The target was 4a-hydroxytetrahydrobiopterin dehydratase from Pseudomonadota: MSFDMSDELQGWERRDKPPTLYRRFSFERYAQTRAFLDALSVLCDEFKRHPQNISFGTTYVNVTLEPADDKVFASQDETFAARISALAEQGK

The starting binder was a nanobody, numbered sequentially along its chain: QVQLQESGGGLVQPGGSLTLSCAASGYTSSIKSDGWFRQAPGKENEGVAAIIRSGDFTTYADSVKGRFTISRDNAKDTVYLRMNSLKPEDTAIYYCASSRRKRFFGPNYDYWGQGTQVTVSS

This is the structural model for those sequences.
Amino acid sequence: MSFDMSDELQGWERRDKPPTLYRRFSFERYAQTRAFLDALSVLCDEFKRHPQNISFGTTYVNVTLEPADDKVFASQDETFAARISALAEQGK
Amino acid sequence: QVQLQESGGGLVQPGGSLTLSCAASGYTSSIKSDGWFRQAPGKENEGVAAIIRSGDFTTYADSVKGRFTISRDNAKDTVYLRMNSLKPEDTAIYYCASSRRKRFFGPNYDYWGQGTQVTVSS
């Protein structure tokens, strides 16, 4: 039975040139946005991995991931993306 | 055990540049990350830029990305915020902060400076 990897990437936008996963996470208040950024920094330390771009506004954070292995997304990338998504849900 | 002191604020015209410095003293080897925050009158304190010292990973608020640069001089225990293309909206008291943990922006950094005023007006 093949695993449907798109379900773990729900909410993420996949691009191919170059291969990236992108998601904007939205929040109601700046305090939630800051808490998410803080939690994201802790997760990055746990995974020993940083997204290629993190930028933010008052009520949102944009995250861009490139594949950990050169040019090809794999399950480790999906796990990292899913954990980032879970952090956003915890902050609500 | 760590003291932070900002400097480099002042009055500047729109389009101008300033570089803020944050000098750290005390047991600075414990610091893992630094950030710059700002507070405009009547607004909440907001994160501007942060750096995690291992690997020099940075993040910026979109409102300053491309115009501001956070950097660090390890030999001087000093963190900088180079601010270019300044706008009236950048007017605020700017604070540096540092953490013993690898953080971009947390609700509680361990150490804070006293603030330096930046005013951008024509």

All structures and outcomes described here come from computation, not from measurement.

The first mutant carried F57Y+F104L, in the binder's CDR2 and CDR3 respectively. Neither phenylalanine had known contacts, because the starting design could not be placed reliably on the target. The mutant was predicted to underperform that design in binding. It also lacked a dependable pose, so no structural reason could be given, and the starting design remained the current lead.

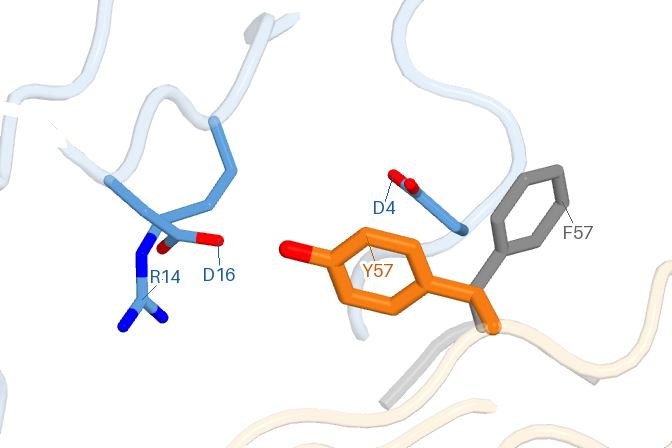
F57Y near target D4, R14 and D16, with the old binder laid onto the new pose; in all close-ups the old side chain is gray, the new one orange and the target's residues blue. These views use one predicted model apiece and draw its polar contacts as dashes; only those that persist from model to model count as bonds in the text.

P107K exchanged a rigid CDR3 proline, whose partners were likewise unknown, for a flexible, positively charged lysine. The mutant's computed affinity was lower than the current lead's. Its placement stayed uncertain, leaving no contacts to explain the decline.

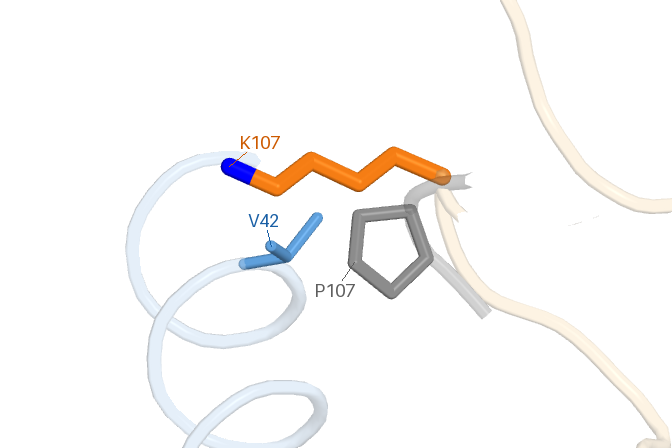
P107K near target V42, with the old binder laid onto the new pose.

T59L+R103K altered a CDR2 threonine and a CDR3 arginine, again with no established contacts. Where these changes were made, predicted affinity climbed, and the mutant became the current lead. A defined pose emerged, with binder L59 against target I54 and binder K103 in a salt bridge with target D38. Leucine plausibly suited the hydrophobic strand residue better than threonine had, though the two changes were not tested separately.

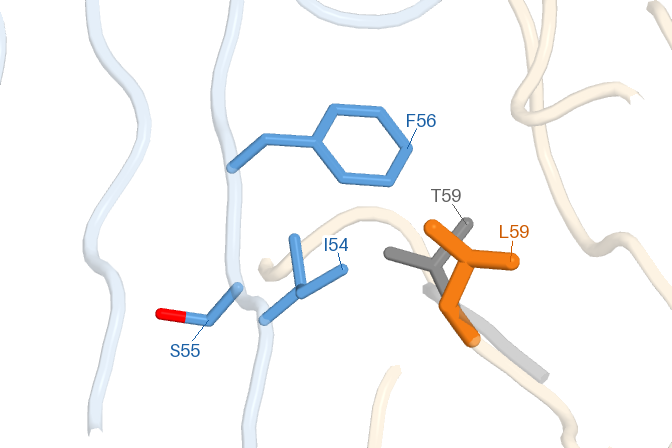
T59L with target I54, S55 and F56.

Next came F57S+K102D. Binder F57 had rested against target H50 and I54, while binder K102 had formed a backbone hydrogen bond to target S41 and a salt bridge with target D45. The model showed a large loss in affinity, and no reliable pose remained. Serine offered little surface for packing, and aspartate would have put a negative charge near D45. Either could have been responsible.

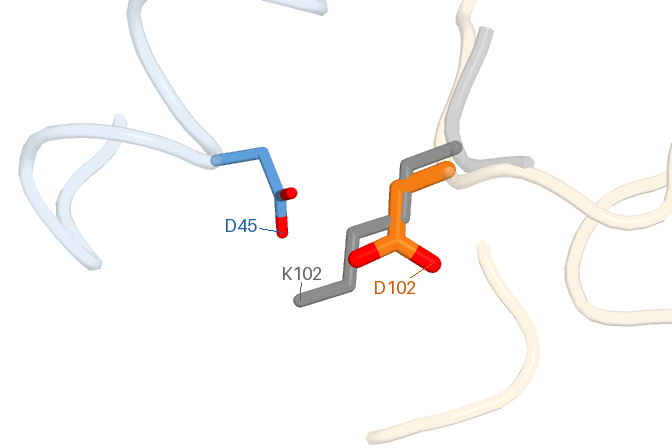
K102D with target D45, the mutant laid onto the earlier pose.

F104I changed a CDR3 residue that had nestled among target helix residues L37, L40, S41 and C44 and strand residue I54. The resulting complex was predicted to be much looser than with the current lead, and its geometry became uncertain. Isoleucine is hydrophobic too, but it is shorter and branches close to the backbone, so it probably could not span the site as the flat ring had.

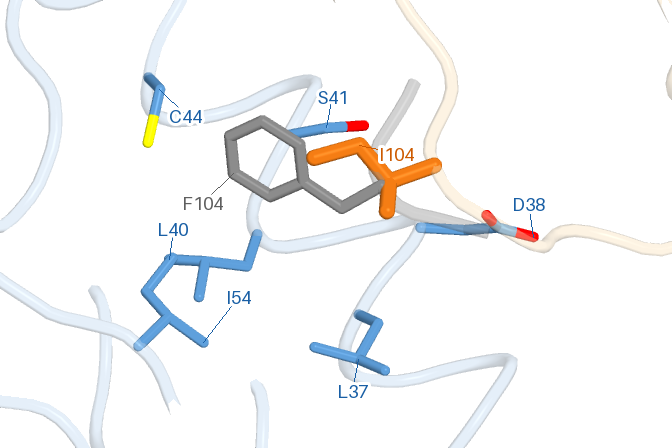
F104I with target L37, D38, L40, S41, C44 and I54.

F105Y+G106A involved the next two loop positions. Binder F105 had lain against target F56, and binder G106 had only grazed target R34 and D38. This mutant underperformed the current lead in predicted binding and could not be positioned with confidence. The added hydroxyl may have been awkward in a nonpolar contact, or alanine may have restricted a backbone turn that glycine allowed.

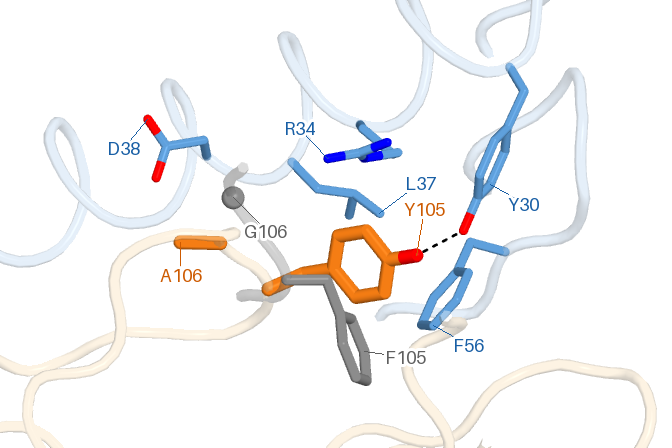
F105Y+G106A with target Y30, R34, L37, D38 and F56.

F57N+K102N put neutral amides in place of the binder ring that met target H50 and I54 and the lysine that engaged target S41 and D45. Modelled affinity was far lower than the current lead's, and the pose was no longer well defined. Because asparagine is uncharged, repulsion from D45 could not explain this result. Removal of the F57 ring, shared with F57S+K102D, was one possible cause, although both mutants also lacked the lysine.

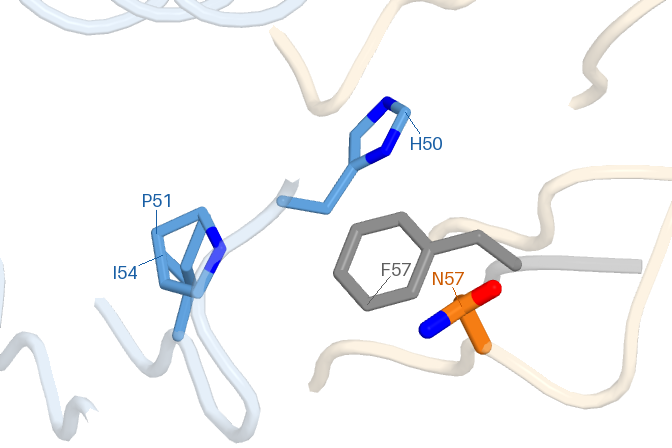
F57N with target H50, P51 and I54.

In L59Q+F105N, the binder residues replaced had touched target I54 and F56, respectively. With these changes, expected affinity dropped sharply, and no trustworthy arrangement was found. Both put polar amides opposite hydrophobic strand residues, where burial would probably cost them their hydrogen bonds to water without supplying new partners.

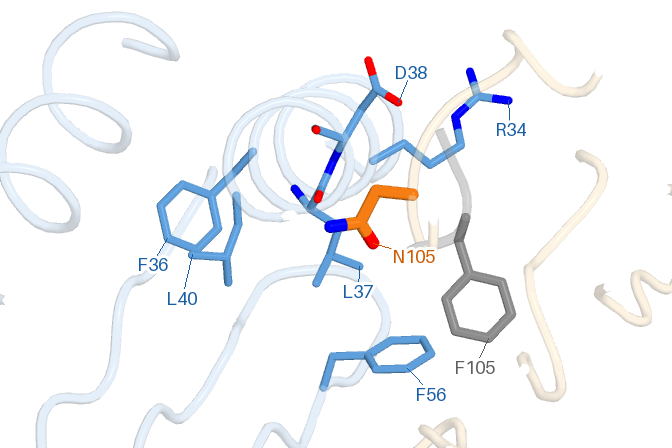
F105N with target R34, F36, L37, D38, L40 and F56, the mutant laid onto the earlier pose.

K102G+K103R replaced two CDR3 lysines. The first had contacted target S41 and D45, and the second had paired with target D38. After these changes, the binder showed a predicted gain in affinity and became the current lead. G102 kept the backbone hydrogen bond to S41 but gave up the salt bridge to D45. R103, the starting residue restored, both paired with D38 and packed against it. Binder L59 now also reached target F56, while binder F104 gained a contact with target H50 and a backbone hydrogen bond to S41.

The D45 salt bridge was evidently dispensable in this setting. Glycine's flexibility, arginine's broader charged group, or both may have seated the loop better.

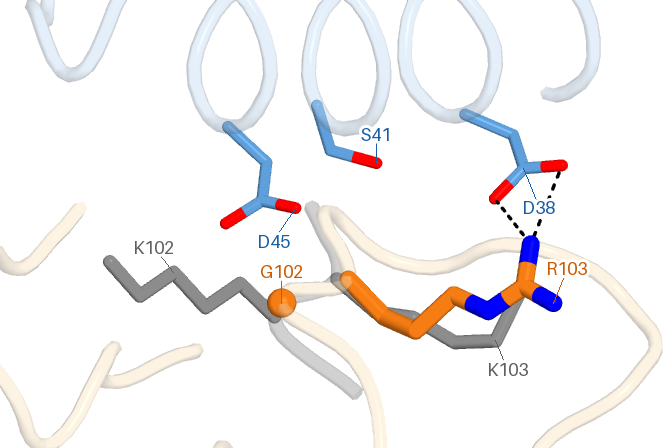
K102G+K103R with target D38, S41 and D45.

F57W+G102D enlarged the binder ring beside target H50 and I54 and added an acid where glycine had bonded through the backbone to target S41. The complex was predicted to be far looser than with the current lead, and it had no dependable pose. Aspartate could have been repelled by target D45 or have constrained the loop, and the bulkier tryptophan may have contributed.

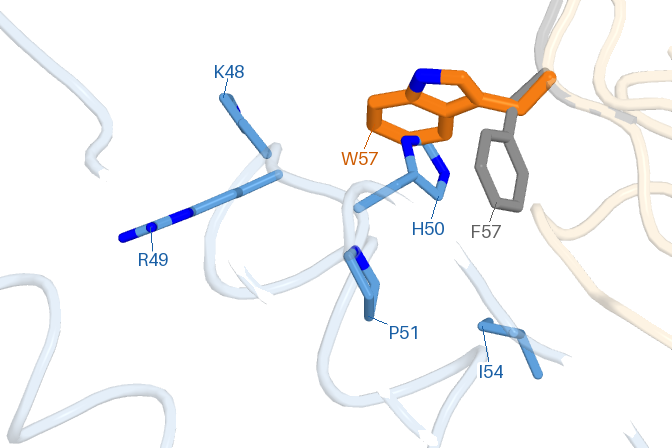
F57W with target K48, R49, H50, P51 and I54, the mutant laid onto the earlier pose.

G102S+F104M changed the same glycine together with binder F104, which had touched target L37, S41, H50 and I54 and made its own backbone hydrogen bond to S41. In predicted binding, this mutant fell far short of the current lead. S102 kept the backbone bond and added a hydrogen bond to target D45. M104 met target L40, S41 and I54 but lost L37, H50 and its bond to S41. The new polar contact apparently could not offset the loss of the ring, the glycine, or both.

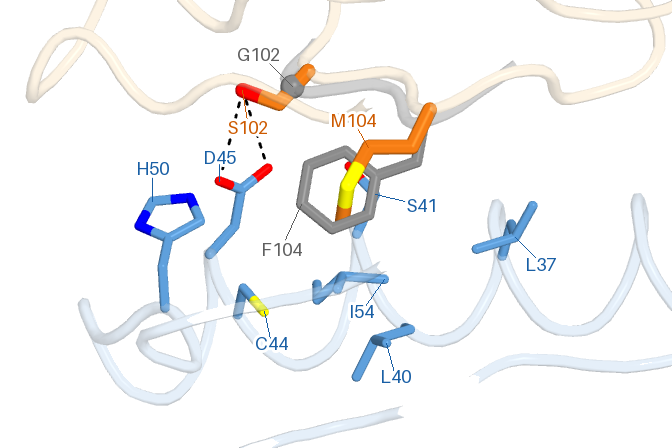
G102S+F104M with target L37, L40, S41, C44, D45, H50 and I54.

F105L substituted a smaller aliphatic side chain for the binder ring lying against target F56. The mutant's computed affinity was much higher, and it became the current lead. L105 still touched F56. Elsewhere, binder P107 gained packing against target R34, while binder F104 lost its backbone hydrogen bond to target S41. Leucine may have preserved the hydrophobic contact while letting the loop settle against the helix, but these modest shifts did not fully explain so large a gain.

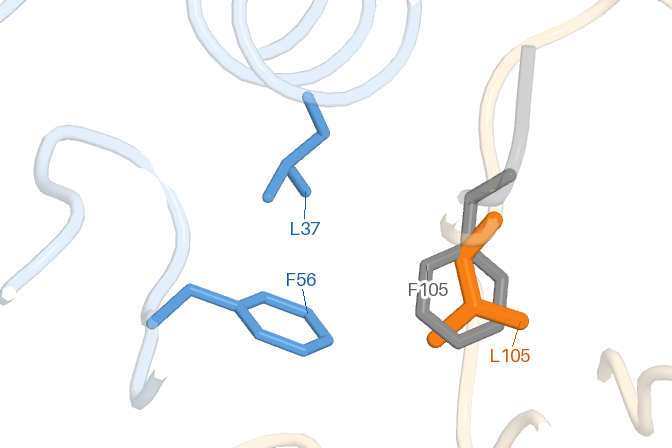
F105L with target L37 and F56.

F57W+G106S altered binder F57, still against target H50 and I54, and binder G106, which by then made a backbone hydrogen bond to target R34. Where these changes were made, predicted affinity slipped. W57 kept the same partners, and S106 packed against and hydrogen-bonded to target D38 instead of R34. Binder N45 gained a backbone hydrogen bond to R34, and binder D62 a bond to the backbone of target F56. However, the bonds from binder K65 to target N53 and from binder G102 to target S41 disappeared. The added bulk at one or both positions seemingly nudged the binder into a less favorable fit.

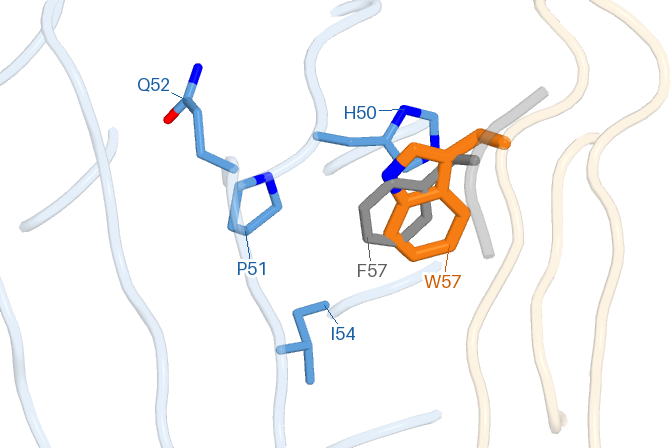
F57W with target H50, P51, Q52 and I54.

F104Q+L105I changed two adjacent hydrophobic residues of the binder. F104 had contacted target L37, L40, S41, C44, H50 and I54, and L105 had contacted target F56. The model showed a steep loss in affinity relative to the current lead. The binder shifted, leaving Q104 only brushing target D38 and S41, while I105 packed against I54 and made a backbone hydrogen bond to S41. Binder F57 lost I54, and the hydrogen bonds from binder K65 and G102 broke. Polar glutamine probably failed to anchor the loop, although isoleucine's branching may also have mattered.

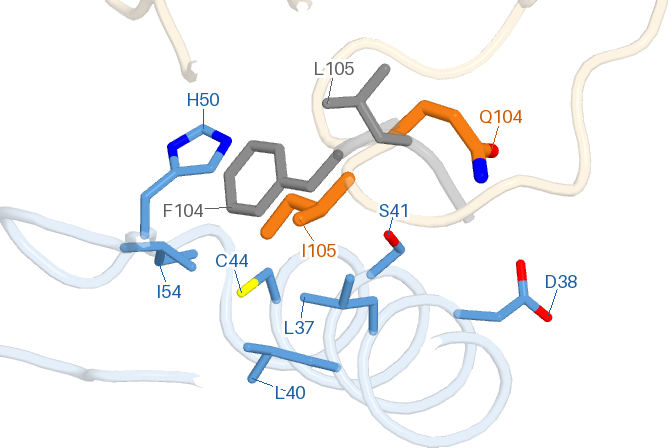
F104Q+L105I with target L37, D38, L40, S41, C44, H50 and I54, the old binder laid onto the new pose.

F57W+F104I replaced two binder phenylalanines that had shared target H50 and I54, with F104 also reaching the helix. The complex was expected to be much looser than with the current lead, and no convincing pose was obtained. Since F104I had been damaging by itself in an earlier lead, it may have been enough to cause this result.

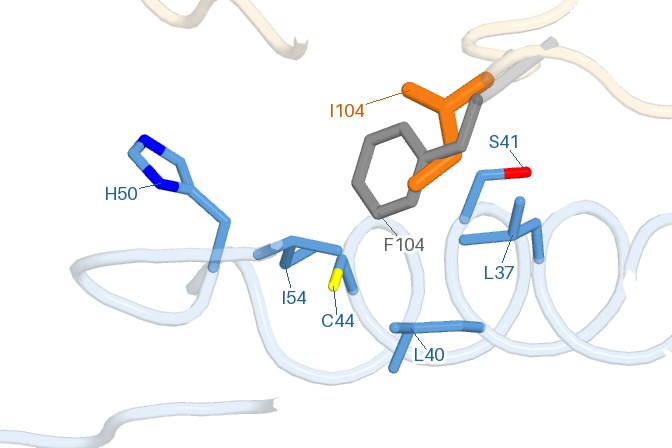
F104I with target L37, L40, S41, C44, H50 and I54.

L59T+F104Y returned the binder leucine touching target I54 and F56 to threonine and added a hydroxyl to the ring lodged between helix and strand. This mutant was predicted to underperform the current lead by a wide margin, and its placement was unreliable. Threonine would have covered less of the strand, and tyrosine's hydroxyl may have found neither room nor a partner. Their effects could not be separated.

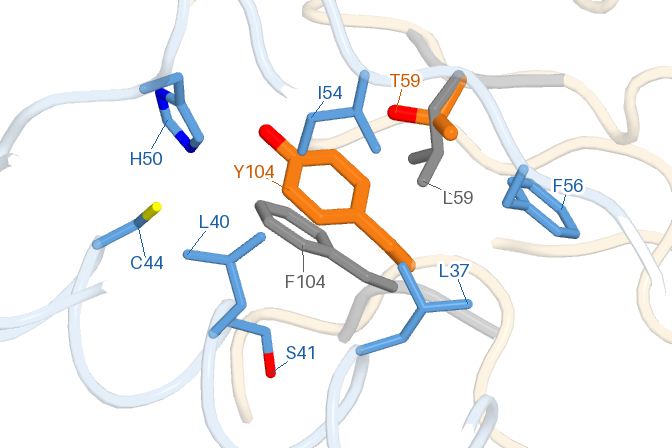
L59T+F104Y with target L37, L40, S41, C44, H50, I54 and F56, the mutant laid onto the earlier pose.

F104I was then made alone in the current lead, where the ring had met target L37, L40, S41, C44, H50 and I54. Predicted affinity was again far lower, and the binder lost its defined pose. The intervening changes in CDR3 had apparently not relieved the need for phenylalanine's shape and reach.

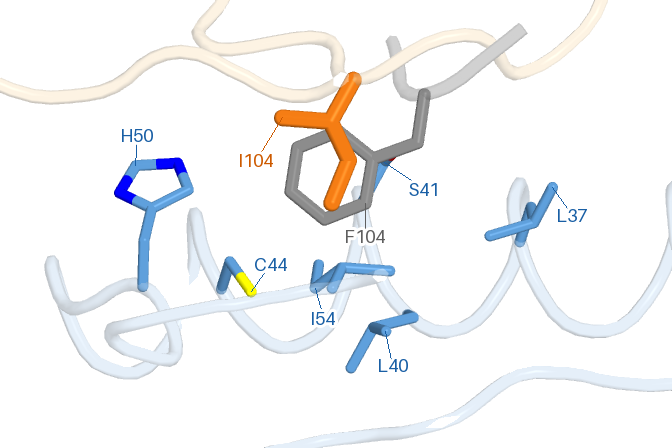
F104I with target L37, L40, S41, C44, H50 and I54.

The best design overall therefore carried T59L+K102G+F105L, with position 103 back at its original arginine. It was predicted to bind far better than the starting design, with moderate confidence in the modelled interface.

Its sequence was: QVQLQESGGGLVQPGGSLTLSCAASGYTSSIKSDGWFRQAPGKENEGVAAIIRSGDFTLYADSVKGRFTISRDNAKDTVYLRMNSLKPEDTAIYYCASSRRGRFLGPNYDYWGQGTQVTVSS

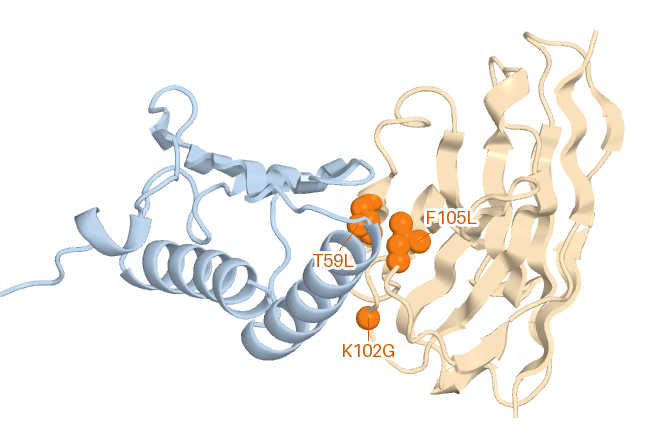
The whole final complex, with the target pale blue, the binder pale orange and the side chains that differ from the start shown as orange spheres.

The predictions favored a binder that covered the hydrophobic surface between the target's helix and its neighboring strand. Binder F104 was central, reaching target L37, L40, S41, C44, H50 and I54, and every mutant that replaced it fared worse. Around it, the favored binder residues were phenylalanine at 57 against target H50 and I54, leucine at 59 against I54 and F56, and leucine rather than phenylalanine at 105 against F56.

Along the helix, the models favored binder glycines at 102 and 106, making backbone hydrogen bonds to target S41 and R34. Target D38 was met by a positive charge from binder R103 and a hydrogen bond from binder N108, with binder P107 packed against R34 and D38. The unchanged framework completed the interface, with binder E46 and G47 at target Y30, binder A61 and D62 around target F56, and binder K65 at target N53.

The clearest thing to avoid was isoleucine in place of binder F104. Polar side chains at the hydrophobic contacts, tryptophan at binder 57, an acid at 102 and larger residues in place of the two glycines were also disfavored in the predictions, though that evidence came only from paired changes.